An antibody Fv against a Blautia helix-turn-helix protein

How does a binder cover a surface where greasy side chains, exposed backbone and charges of both signs lie close together? Burying the nonpolar parts is favorable, but polar groups stripped of water need new partners. This is the problem posed by our site on a helix-turn-helix domain-containing protein from Blautia.

Target sequence: MEYNKTELKKYNYLIGQKIKVIRDLKGFKQDYVSEKLGISSGHYSNIENGHKTCTLYILIKLCQILDTTPNEILSDCVPLDHDEKETFIIEMQRSLKADEKEFLVAFQMILNKYLEDKR

Starting Fv: VH: QVQLVQSGAEVKKPGSSVKVSCKASGYTFTSYQISWVRQAPGQGLEYLGIINPEEGNPNYNEKFKGRVTITADKSTSTAYMELSSLRSEDTAVYYCARSNFDFGHRGSVADVWGQGTMVTVSS VL: DVVMTQSPLSLPVTLGQPASISCRSSQSLQTLFGLPLLYWFQQRPGQSPRRLIYEVSNRASGVPDRFSGSGSGTDFTLKISRVEAEDVGVYYCMQVHKRVFTFGQGTKLEIK

The two are predicted to dock like this:
């Protein structure tokens, strides 16, 4: 079970670029975000430019730091229509207030629900 | 009630500097960015820059980079815009406005404006 | 650099008639949460700007439903279904790109 390397590289780029846009709009420097994440500035820079994968743990922390949602960060990777995005954003916002473990479970359940409904 | 209250009108000579204040009340100051926009008499709106008080990271219009300095004081909930090397064409009303781009504050971009501060630059 | 171009720049309108203001960007706009960062403001004589529409088509709180926004890509429109005397003023579109605000030139709406 090997990753599609071309597809992984594409997703890393799209996710990184979205994180960068959200950080830029927030007016935060990379060093400010990397410090709050507890990772090096170089590691964080590589996530933004797509050279490193944004892990699920980092994604969760970024949503908290940048006050955004996984739906927004993943929006170019998992396209949803406007009404689905609105509902998904609201549900994910509620999940972001939960404990980290509960967030991971809730995030997976919400994503599976939207993927099932698209069928 | 959410308010942005700006400092009073100023008359300045060419070559001097002006510092306009924008005091926020009725909301959490560090949750919103403060932008500065000016309007010369009979003219349109022109962006000067913006600051996030949480991190203190300003962004400036390149046209004014080097002459404009934007700061924020969290302890007094006040943002400042300083414009140096004043010229007659800097005569304008200067406005502050708040913005929040966060998920939970959708629709809060430039939603509240200050009353404006007239700065007149004349010999 | 993004350029926002409004038309018309002067808009005389008879009371009770509709009005339409066009705003065109030189390039596609930045989006957030699936919506372009495109805004409309009204500035009545002697007053600060007031936000009418946020993110293309959403009316701000307290804005009458005779105001509506629409558009996509590079072309956006503000419509007033029935112009009232209180609508006199200058209207601006604005976009945000990486925290830089770019305004259109303004459209002065006047009653004939």
């Amino acid at each position: 079970m090997e990753y599609n390397k071309t597809e992984l590289k594409k997703y890393n780029y799209l996710i990184g670029q979205k994180i960068k846009v959200i950080r830029d709009l927030k007016g935060f420097k990379q060093d400010y975000v990397s410090e709050k994440l507890g990772i090096s500035s170089g590691h964080y820079s590589n996530i933004e430019n797509g050279h490193k994968t944004c892990t699920l743990y980092i994604l969760i922390k970024l949503c908290q730091i940048l006050d955004t949602t996984p739906n927004e960060i993943l929006s170019d990777c998992v396209p949803l229509d406007h009404d689905e995005k609105e509902t998904f954003i609201i549900e994910m916002q509620r999940s972001l207030k939960a404990d980290e473990k509960e967030f991971l479970v809730a995030f997976q359940m919400i994503l599976n629900k939207y993927l099932e409904d698209k069928r | 009630q959410v308010q942005l209250v700006q400092s009073g009108a100023e008359v300045k000579k060419p070559g001097s500097s002006v510092k306009v204040s924008c005091k926020a009340s009725g909301y959490t100051f560090t949750s919103y960015q403060i932008s500065w926009v000016r309007q010369a008499p009979g003219q349109g709106l022109e962006y000067l820059g913006i600051i996030n008080p949480e991190e203190g990271n300003p962004n400036y219009n390149e046209k004014f980079k080097g002459r404009v300095t934007i700061t924020a004081d969290k302890s007094t909930s006040t943002a400042y815009m300083e414009l140096s090397s004043l010229r007659s064409e800097d005569t304008a009303v200067y406005y502050c406005a708040r913005s929040n781009f966060d998920f939970g504050h959708r629709g809060s971009v430039a939603d509240v404006w200050g009353q404006g501060t007239m700065v007149t630059v004349s010999s | 650099d993004v350029v926002m171009t409004q038309s018309p720049l002067s808009l005389p309108v008879t009371l009770g008639q509709p009005a339409s203001i066009s705003c065109r960007s030189s390039q596609s706009l930045q989006t957030l949460f699936g919506l372009p960062l495109l805004y409309w403001f009204q500035q009545r004589p002697g007053q600060s700007p007031r936000r009418l529409i946020y993110e293309v088509s959403n009316r701000a709180s307290g804005v009458p439903d005779r105001f509506s926004g629409s558009g996509s890509g590079t072309d956006f429109t503000l419509k007033i279904s029935r112009v009232e005397a209180e609508d006199v003023g200058v209207y601006y579109c604005m976009q945000v790109h990486k925290r830089v605000f770019t305004f259109g030139q303004g459209t002065k709406l006047e009653i004939k």

All structures and binding effects described here are computed, not measured. The prefixes H: and L: mark the binder's heavy and light chains, and unprefixed residues belong to the target. Numbering is sequential along each chain and follows no antibody scheme.

In the starting design, H:Gln33, H:Asn52, H:Asn57 and L:Arg99 hydrogen-bond to the target backbone from Asp24 to Gly27, where a helix runs into a loop. H:Phe101, L:Leu32 and L:Leu37 gather around Leu25. CDR-H2 covers Phe28 and Tyr32, while CDR-H3 reaches the loop carrying Asp67.

Step 1. Changing H:Ser31 to Asn and L:Leu32 to Ile seems to hurt predicted binding greatly. H:Ser31 in CDR-H1 has no lasting contact, whereas L:Leu32 in CDR-L1 rests against Leu25. The variant cannot be placed reliably on the target, so its contacts are unknown. Isoleucine branches closer to the backbone and may fit Leu25 poorly, though this pair does not separate the replacements. The start remains the running best.

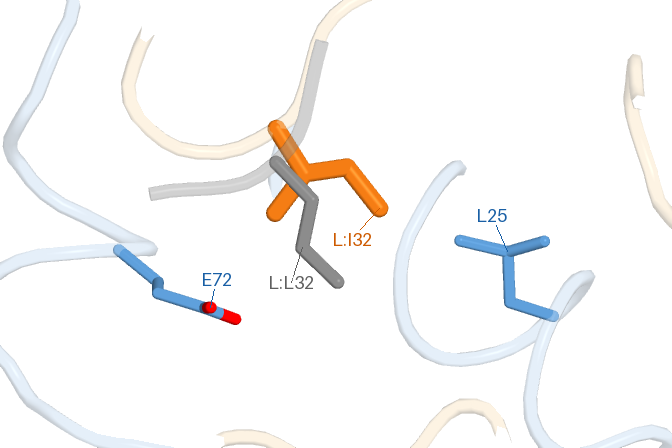
L:Leu32 to Ile near Leu25 and Glu72, with the old side chain gray, the new one orange and target residues blue. Dashes in these pictures mark polar contacts in a single prediction; the text counts only contacts that most of the models share.

Step 2. Next to the running best, the variant with L:Leu37 to Tyr and L:Arg99 to Phe is predicted to bind far worse. Both original residues touch Leu25, and the CDR-L3 arginine also lies against Asp24 and Gly27, hydrogen-bonding to the Asp24 backbone. No dependable complex emerges. Phenylalanine's side chain cannot supply that bond, and the added rings may crowd Leu25. Both replacements are dropped.

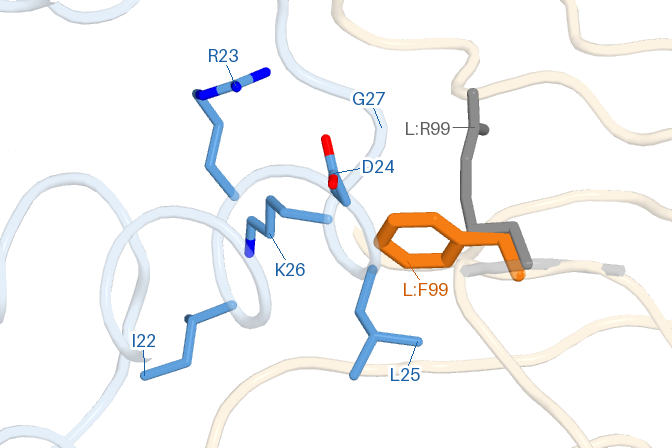
L:Arg99 to Phe, overlaid on the earlier pose beside Asp24, Leu25 and Gly27.

Step 3. With H:Arg106 to Tyr and L:Phe33 to Ser, binding is expected to fall sharply relative to the running best. H:Arg106 only grazes Glu86, but L:Phe33 leans on Glu72 and Ile89 and bonds to Glu72 through its backbone. The variant's placement is uncertain. Shrinking that broad ring to a small polar group is the more plausible cost, and neither replacement is kept.

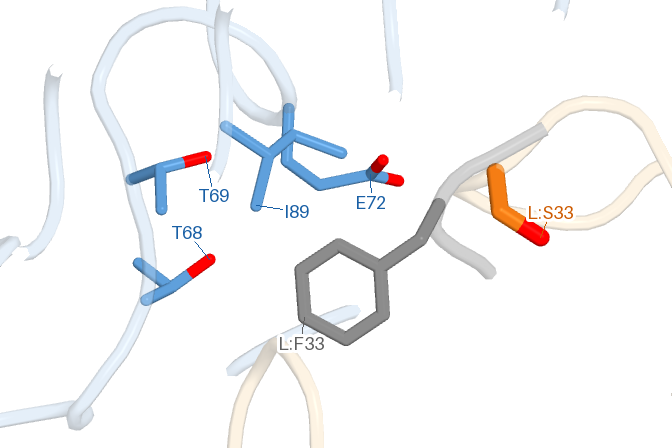
L:Phe33 to Ser, overlaid on the earlier pose near Thr68, Thr69, Glu72 and Ile89.

Step 4. Changing H:Asp102 to Glu and H:Arg106 to Phe, both in CDR-H3, appears to do severe harm to modelled binding. H:Asp102 forms a salt bridge with Lys26 while sitting close to the like charge of Asp67. Glutamate keeps that charge and adds length, which may be awkward in a tight space. With no trustworthy structure and a second replacement present, this remains a guess. The start stands.

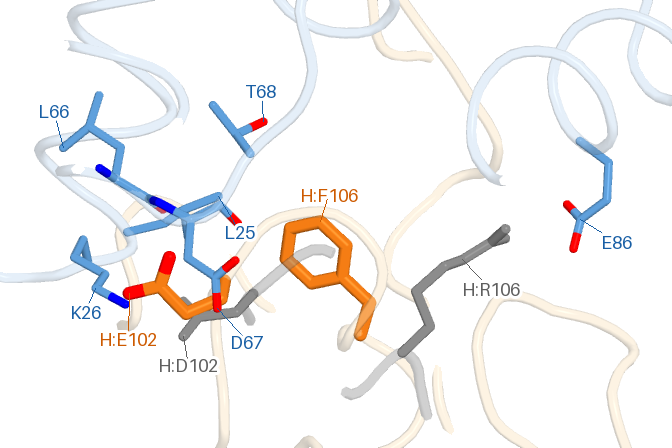
H:Asp102 to Glu and H:Arg106 to Phe, overlaid on the earlier pose with Lys26, Asp67 and Glu86.

Step 5. The variant with H:Asn52 to Leu and H:Asp102 to Tyr is computed to bind much worse than the running best. Leucine cannot reproduce the hydrogen bond from H:Asn52 in CDR-H2 to the Lys26 backbone. Tyrosine gives up the salt bridge and brings a large ring to the space by Lys26 and Asp67. Either could explain why no convincing binding mode is found, and both are set aside.

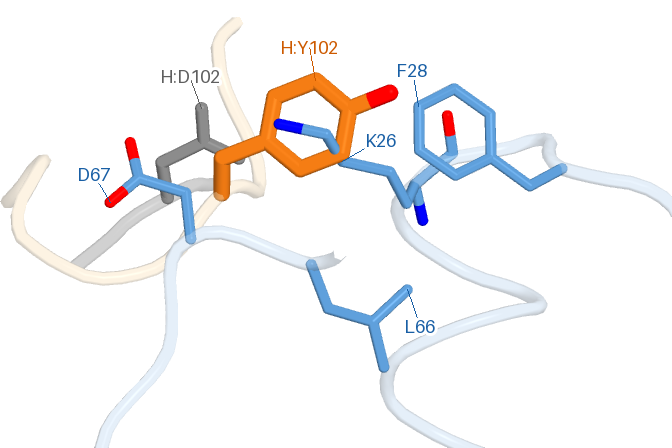
H:Asp102 to Tyr, overlaid on the earlier pose among Lys26, Phe28, Leu66 and Asp67.

Step 6. With H:Phe103 to Tyr and H:Gly104 to Arg, binding is expected to rise greatly. Tyrosine retains the main-chain hydrogen bond with Asp67 and the contact with Thr69, but not those with Ile89 and Gln93. Where glycine merely brushes Gln93, arginine lies against Asp67 and forms a salt bridge. Elsewhere, H:Asn52 settles against Gly27, H:Glu54 against Tyr32, and the H:Phe101 backbone bonds to Lys26, while H:Asp102 loses its packing with Lys26 and L:Gln30 with Val21. Giving Asp67 a partner probably helps, although the credit belongs to the pair. This becomes the running best.

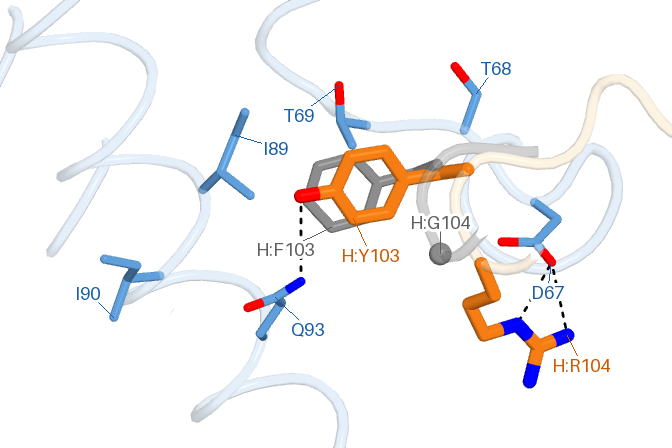
H:Phe103 to Tyr and H:Gly104 to Arg, with Asp67, Thr69, Ile89 and Gln93.

Step 7. The L:Thr31 to Lys replacement seems to hurt predicted binding badly. This CDR-L1 threonine hardly reaches Glu72, and the variant has no reliable pose, so contacts do not explain the loss. A short, branched side chain may help shape the loop that presents L:Leu32 and L:Phe33. Threonine stays.

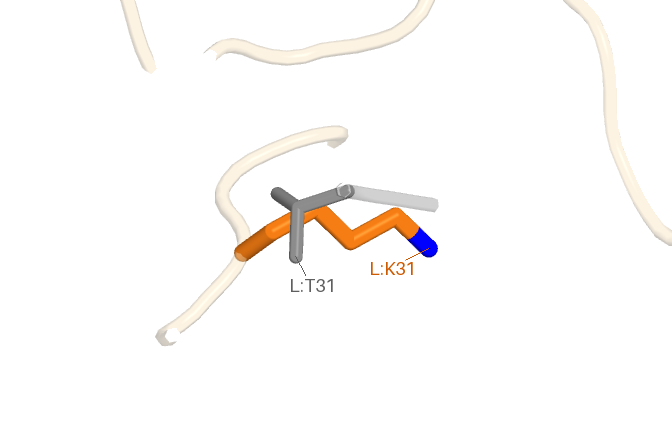
L:Thr31 to Lys, overlaid on the earlier pose, with no target residue close enough to draw.

Step 8. Next to the running best, the H:Glu54 to Trp variant is predicted to bind worse. In this CDR-H2 position, both side chains touch Tyr32 and hydrogen-bond to it, so the contacts leave the decline unexplained. The larger ring finds no additional partner despite its aromatic neighbors, and glutamate is retained.

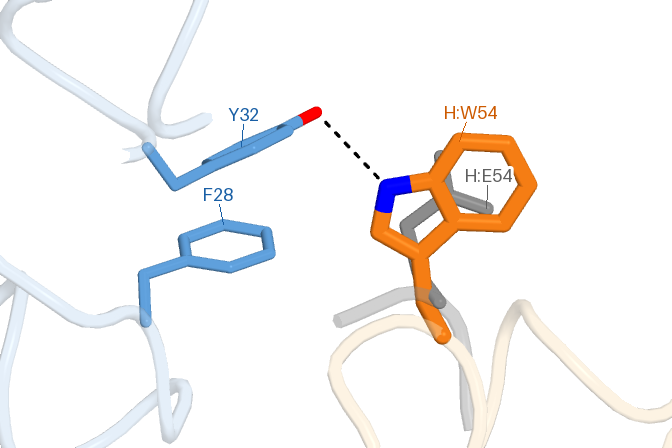
H:Glu54 to Trp beside Phe28 and Tyr32.

Step 9. With L:Leu32 to Lys and L:Phe33 to Asn, binding is expected to drop steeply. In the running best, the leucine contacts Leu25 and Glu72, and the phenylalanine covers Thr68 and Glu72. The variant yields no credible complex and is discarded. Lysine might look attractive near a glutamate, but the result suggests that this stretch of CDR-L1 serves mainly as nonpolar cover.

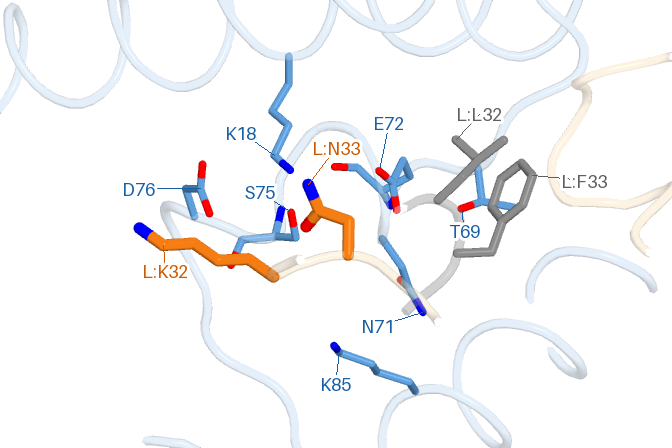
L:Leu32 to Lys and L:Phe33 to Asn, overlaid on the earlier pose near Thr69, Asn71 and Glu72.

Step 10. The H:Asp102 to Gly replacement seems to help predicted binding. Glycine only skims Lys26 and Asp67, so the salt bridge to the former disappears along with the repulsion from the latter. Meanwhile H:Gln33 gains contact with Lys26, H:Glu54 with Phe28, and the H:Tyr103 backbone adds a hydrogen bond to Asp67. The acid apparently costs more than its salt bridge returns, though glycine's small size and flexibility may also let the loop settle. The variant becomes the running best.

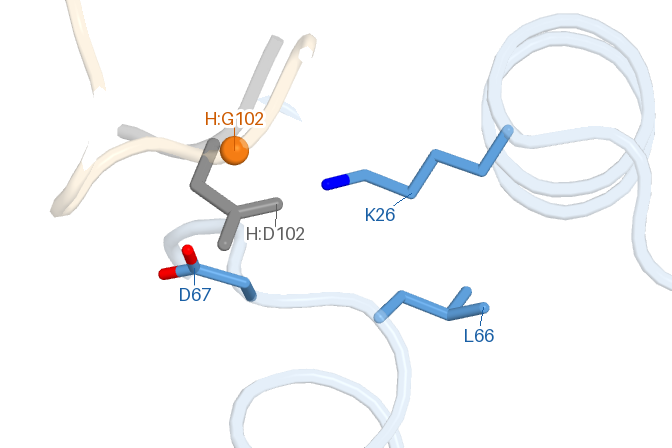
H:Asp102 to Gly near Lys26, Leu66 and Asp67.

Step 11. Compared with the running best, the variant with L:Gln30 to Leu and L:Phe33 to Glu is modelled as binding worse. Leucine turns a glancing contact with Val21 into packing. Glutamate hydrogen-bonds to Thr69, but forfeits phenylalanine's contacts with Thr68 and Glu72 and puts a negative charge beside Glu72. Lys26 also loses its packing with H:Gln33 and its bond to the H:Phe101 backbone, although H:Phe101 now rests against it. Repulsion and lost cover probably outweigh the gains, and the pair is dropped.

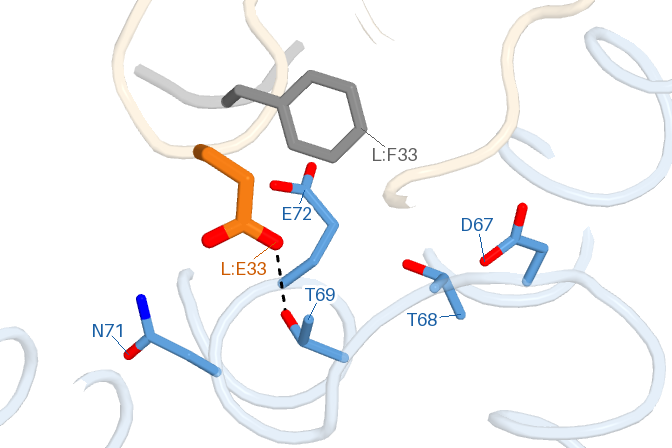
L:Phe33 to Glu near Thr68, Thr69 and Glu72.

Step 12. With H:Ser31 to Asn and L:Val100 to Thr, binding is expected to stay about level. Neither position holds a steady target contact before or after, and H:Gln33 loses its packing with Lys26 at little apparent cost. Since H:Asn31 is tolerated here, L:Leu32 to Ile is the likelier cause of the loss in step 1, though the backgrounds differ. The running best is unchanged.

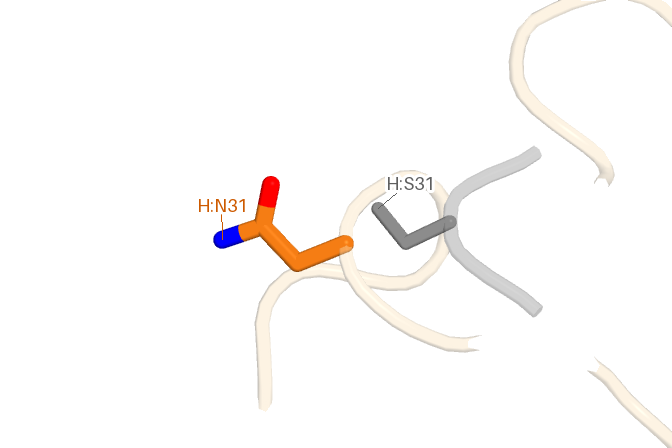
H:Ser31 to Asn, with no target residue close enough to draw.

Step 13. Changing H:Glu55 to Val and H:Arg104 to Thr appears to help computed binding. Valine keeps the contacts with Phe28 and Tyr32, plausibly suiting those rings better than a carboxylate does. By this stage H:Arg104 touches Asp67 and bonds to it through its backbone, without the earlier salt bridge. Threonine preserves both interactions and adds a hydrogen bond from its hydroxyl, while H:Asn57 loses packing with Gly27. Either replacement could supply the gain, and both are carried forward.

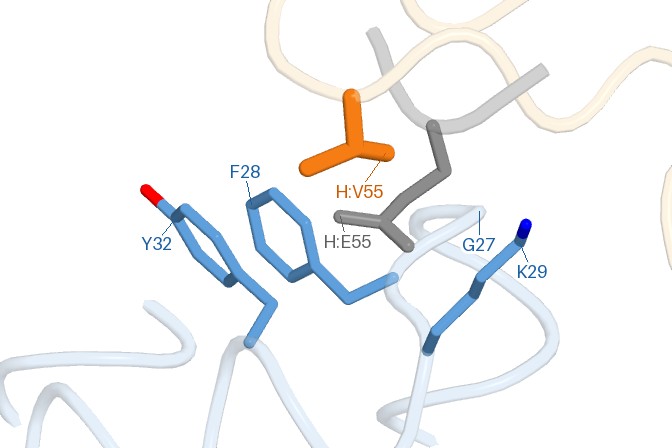
H:Glu55 to Val beside Gly27, Phe28, Lys29 and Tyr32.

Step 14. Next to the running best, the H:Arg106 to Asp variant is predicted to bind about equally well. Neither residue engages the target consistently, and arginine is kept. Tolerance of a charge reversal suggests that the losses in steps 3 and 4 come from the accompanying replacements, although an aromatic residue here is not tested alone.

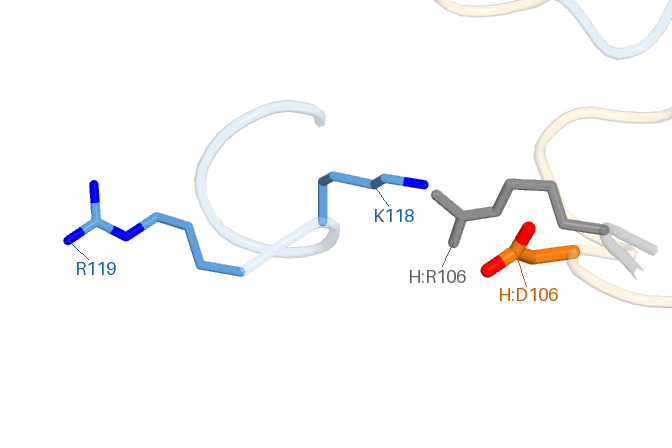
H:Arg106 to Asp, with the target's Lys118 and Arg119.

Step 15. With H:Asn52 to Gly and H:Tyr103 to Phe, binding is expected to decrease. Phenylalanine reproduces tyrosine's contacts with Asp67, Thr68 and Thr69, whereas glycine abandons the bond to the Lys26 backbone and the packing against Gly27 and Phe28. H:Gln33 and H:Phe101 also lose interactions with Lys26, and H:Glu54 with Phe28. New contacts of H:Val55 with Lys29 and L:Gln30 with Leu25 do not compensate. The missing asparagine is the likelier cause, and neither replacement is kept.

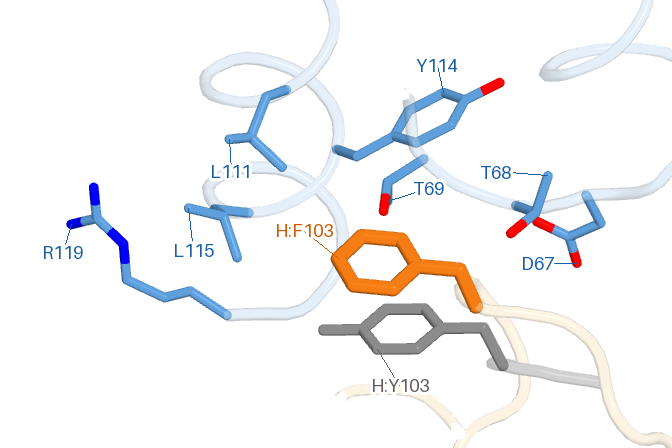
H:Tyr103 to Phe near Asp67, Thr68 and Thr69.

The best design overall is that of step 13, with a confidently modelled interface and far better predicted binding than the start. Its net replacements are H:Glu55 to Val, H:Asp102 to Gly, H:Phe103 to Tyr and H:Gly104 to Thr.

Final Fv: VH: QVQLVQSGAEVKKPGSSVKVSCKASGYTFTSYQISWVRQAPGQGLEYLGIINPEVGNPNYNEKFKGRVTITADKSTSTAYMELSSLRSEDTAVYYCARSNFGYTHRGSVADVWGQGTMVTVSS VL: DVVMTQSPLSLPVTLGQPASISCRSSQSLQTLFGLPLLYWFQQRPGQSPRRLIYEVSNRASGVPDRFSGSGSGTDFTLKISRVEAEDVGVYYCMQVHKRVFTFGQGTKLEIK

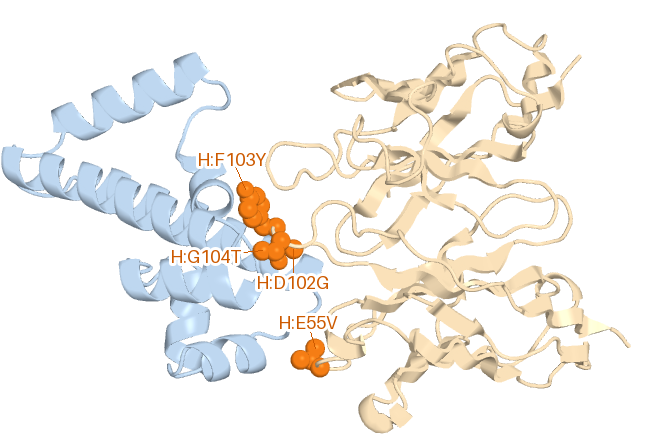
The final complex, with the target pale blue, the binder pale orange and side chains that differ from the start as orange spheres.

What does this target want from a binder? Along the backbone from Leu25 to Gly27, the predictions favor amide side chains that offer hydrogen bonds, as H:Gln33, H:Asn52 and H:Asn57 do. Around Leu25 they favor the packing of H:Phe101, L:Leu32, L:Leu37 and L:Arg99, with the ring of L:Phe33 over Thr68 and Glu72. Phe28 and Tyr32 are served by H:Glu54 and a compact nonpolar H:Val55. At Asp67, the favored arrangement is a minimal, uncharged H:Gly102, an aromatic H:Tyr103 bonding through its backbone, and hydrogen-bonding side chains at H:Thr104 and H:His105.

The predictions disfavor acids beside Asp67 or Glu72, tryptophan in place of H:Glu54 and lysine in place of L:Thr31. Paired replacements also caution against removing H:Asn52, adding rings around Leu25, or trading L:Leu32 and L:Phe33 for polar residues.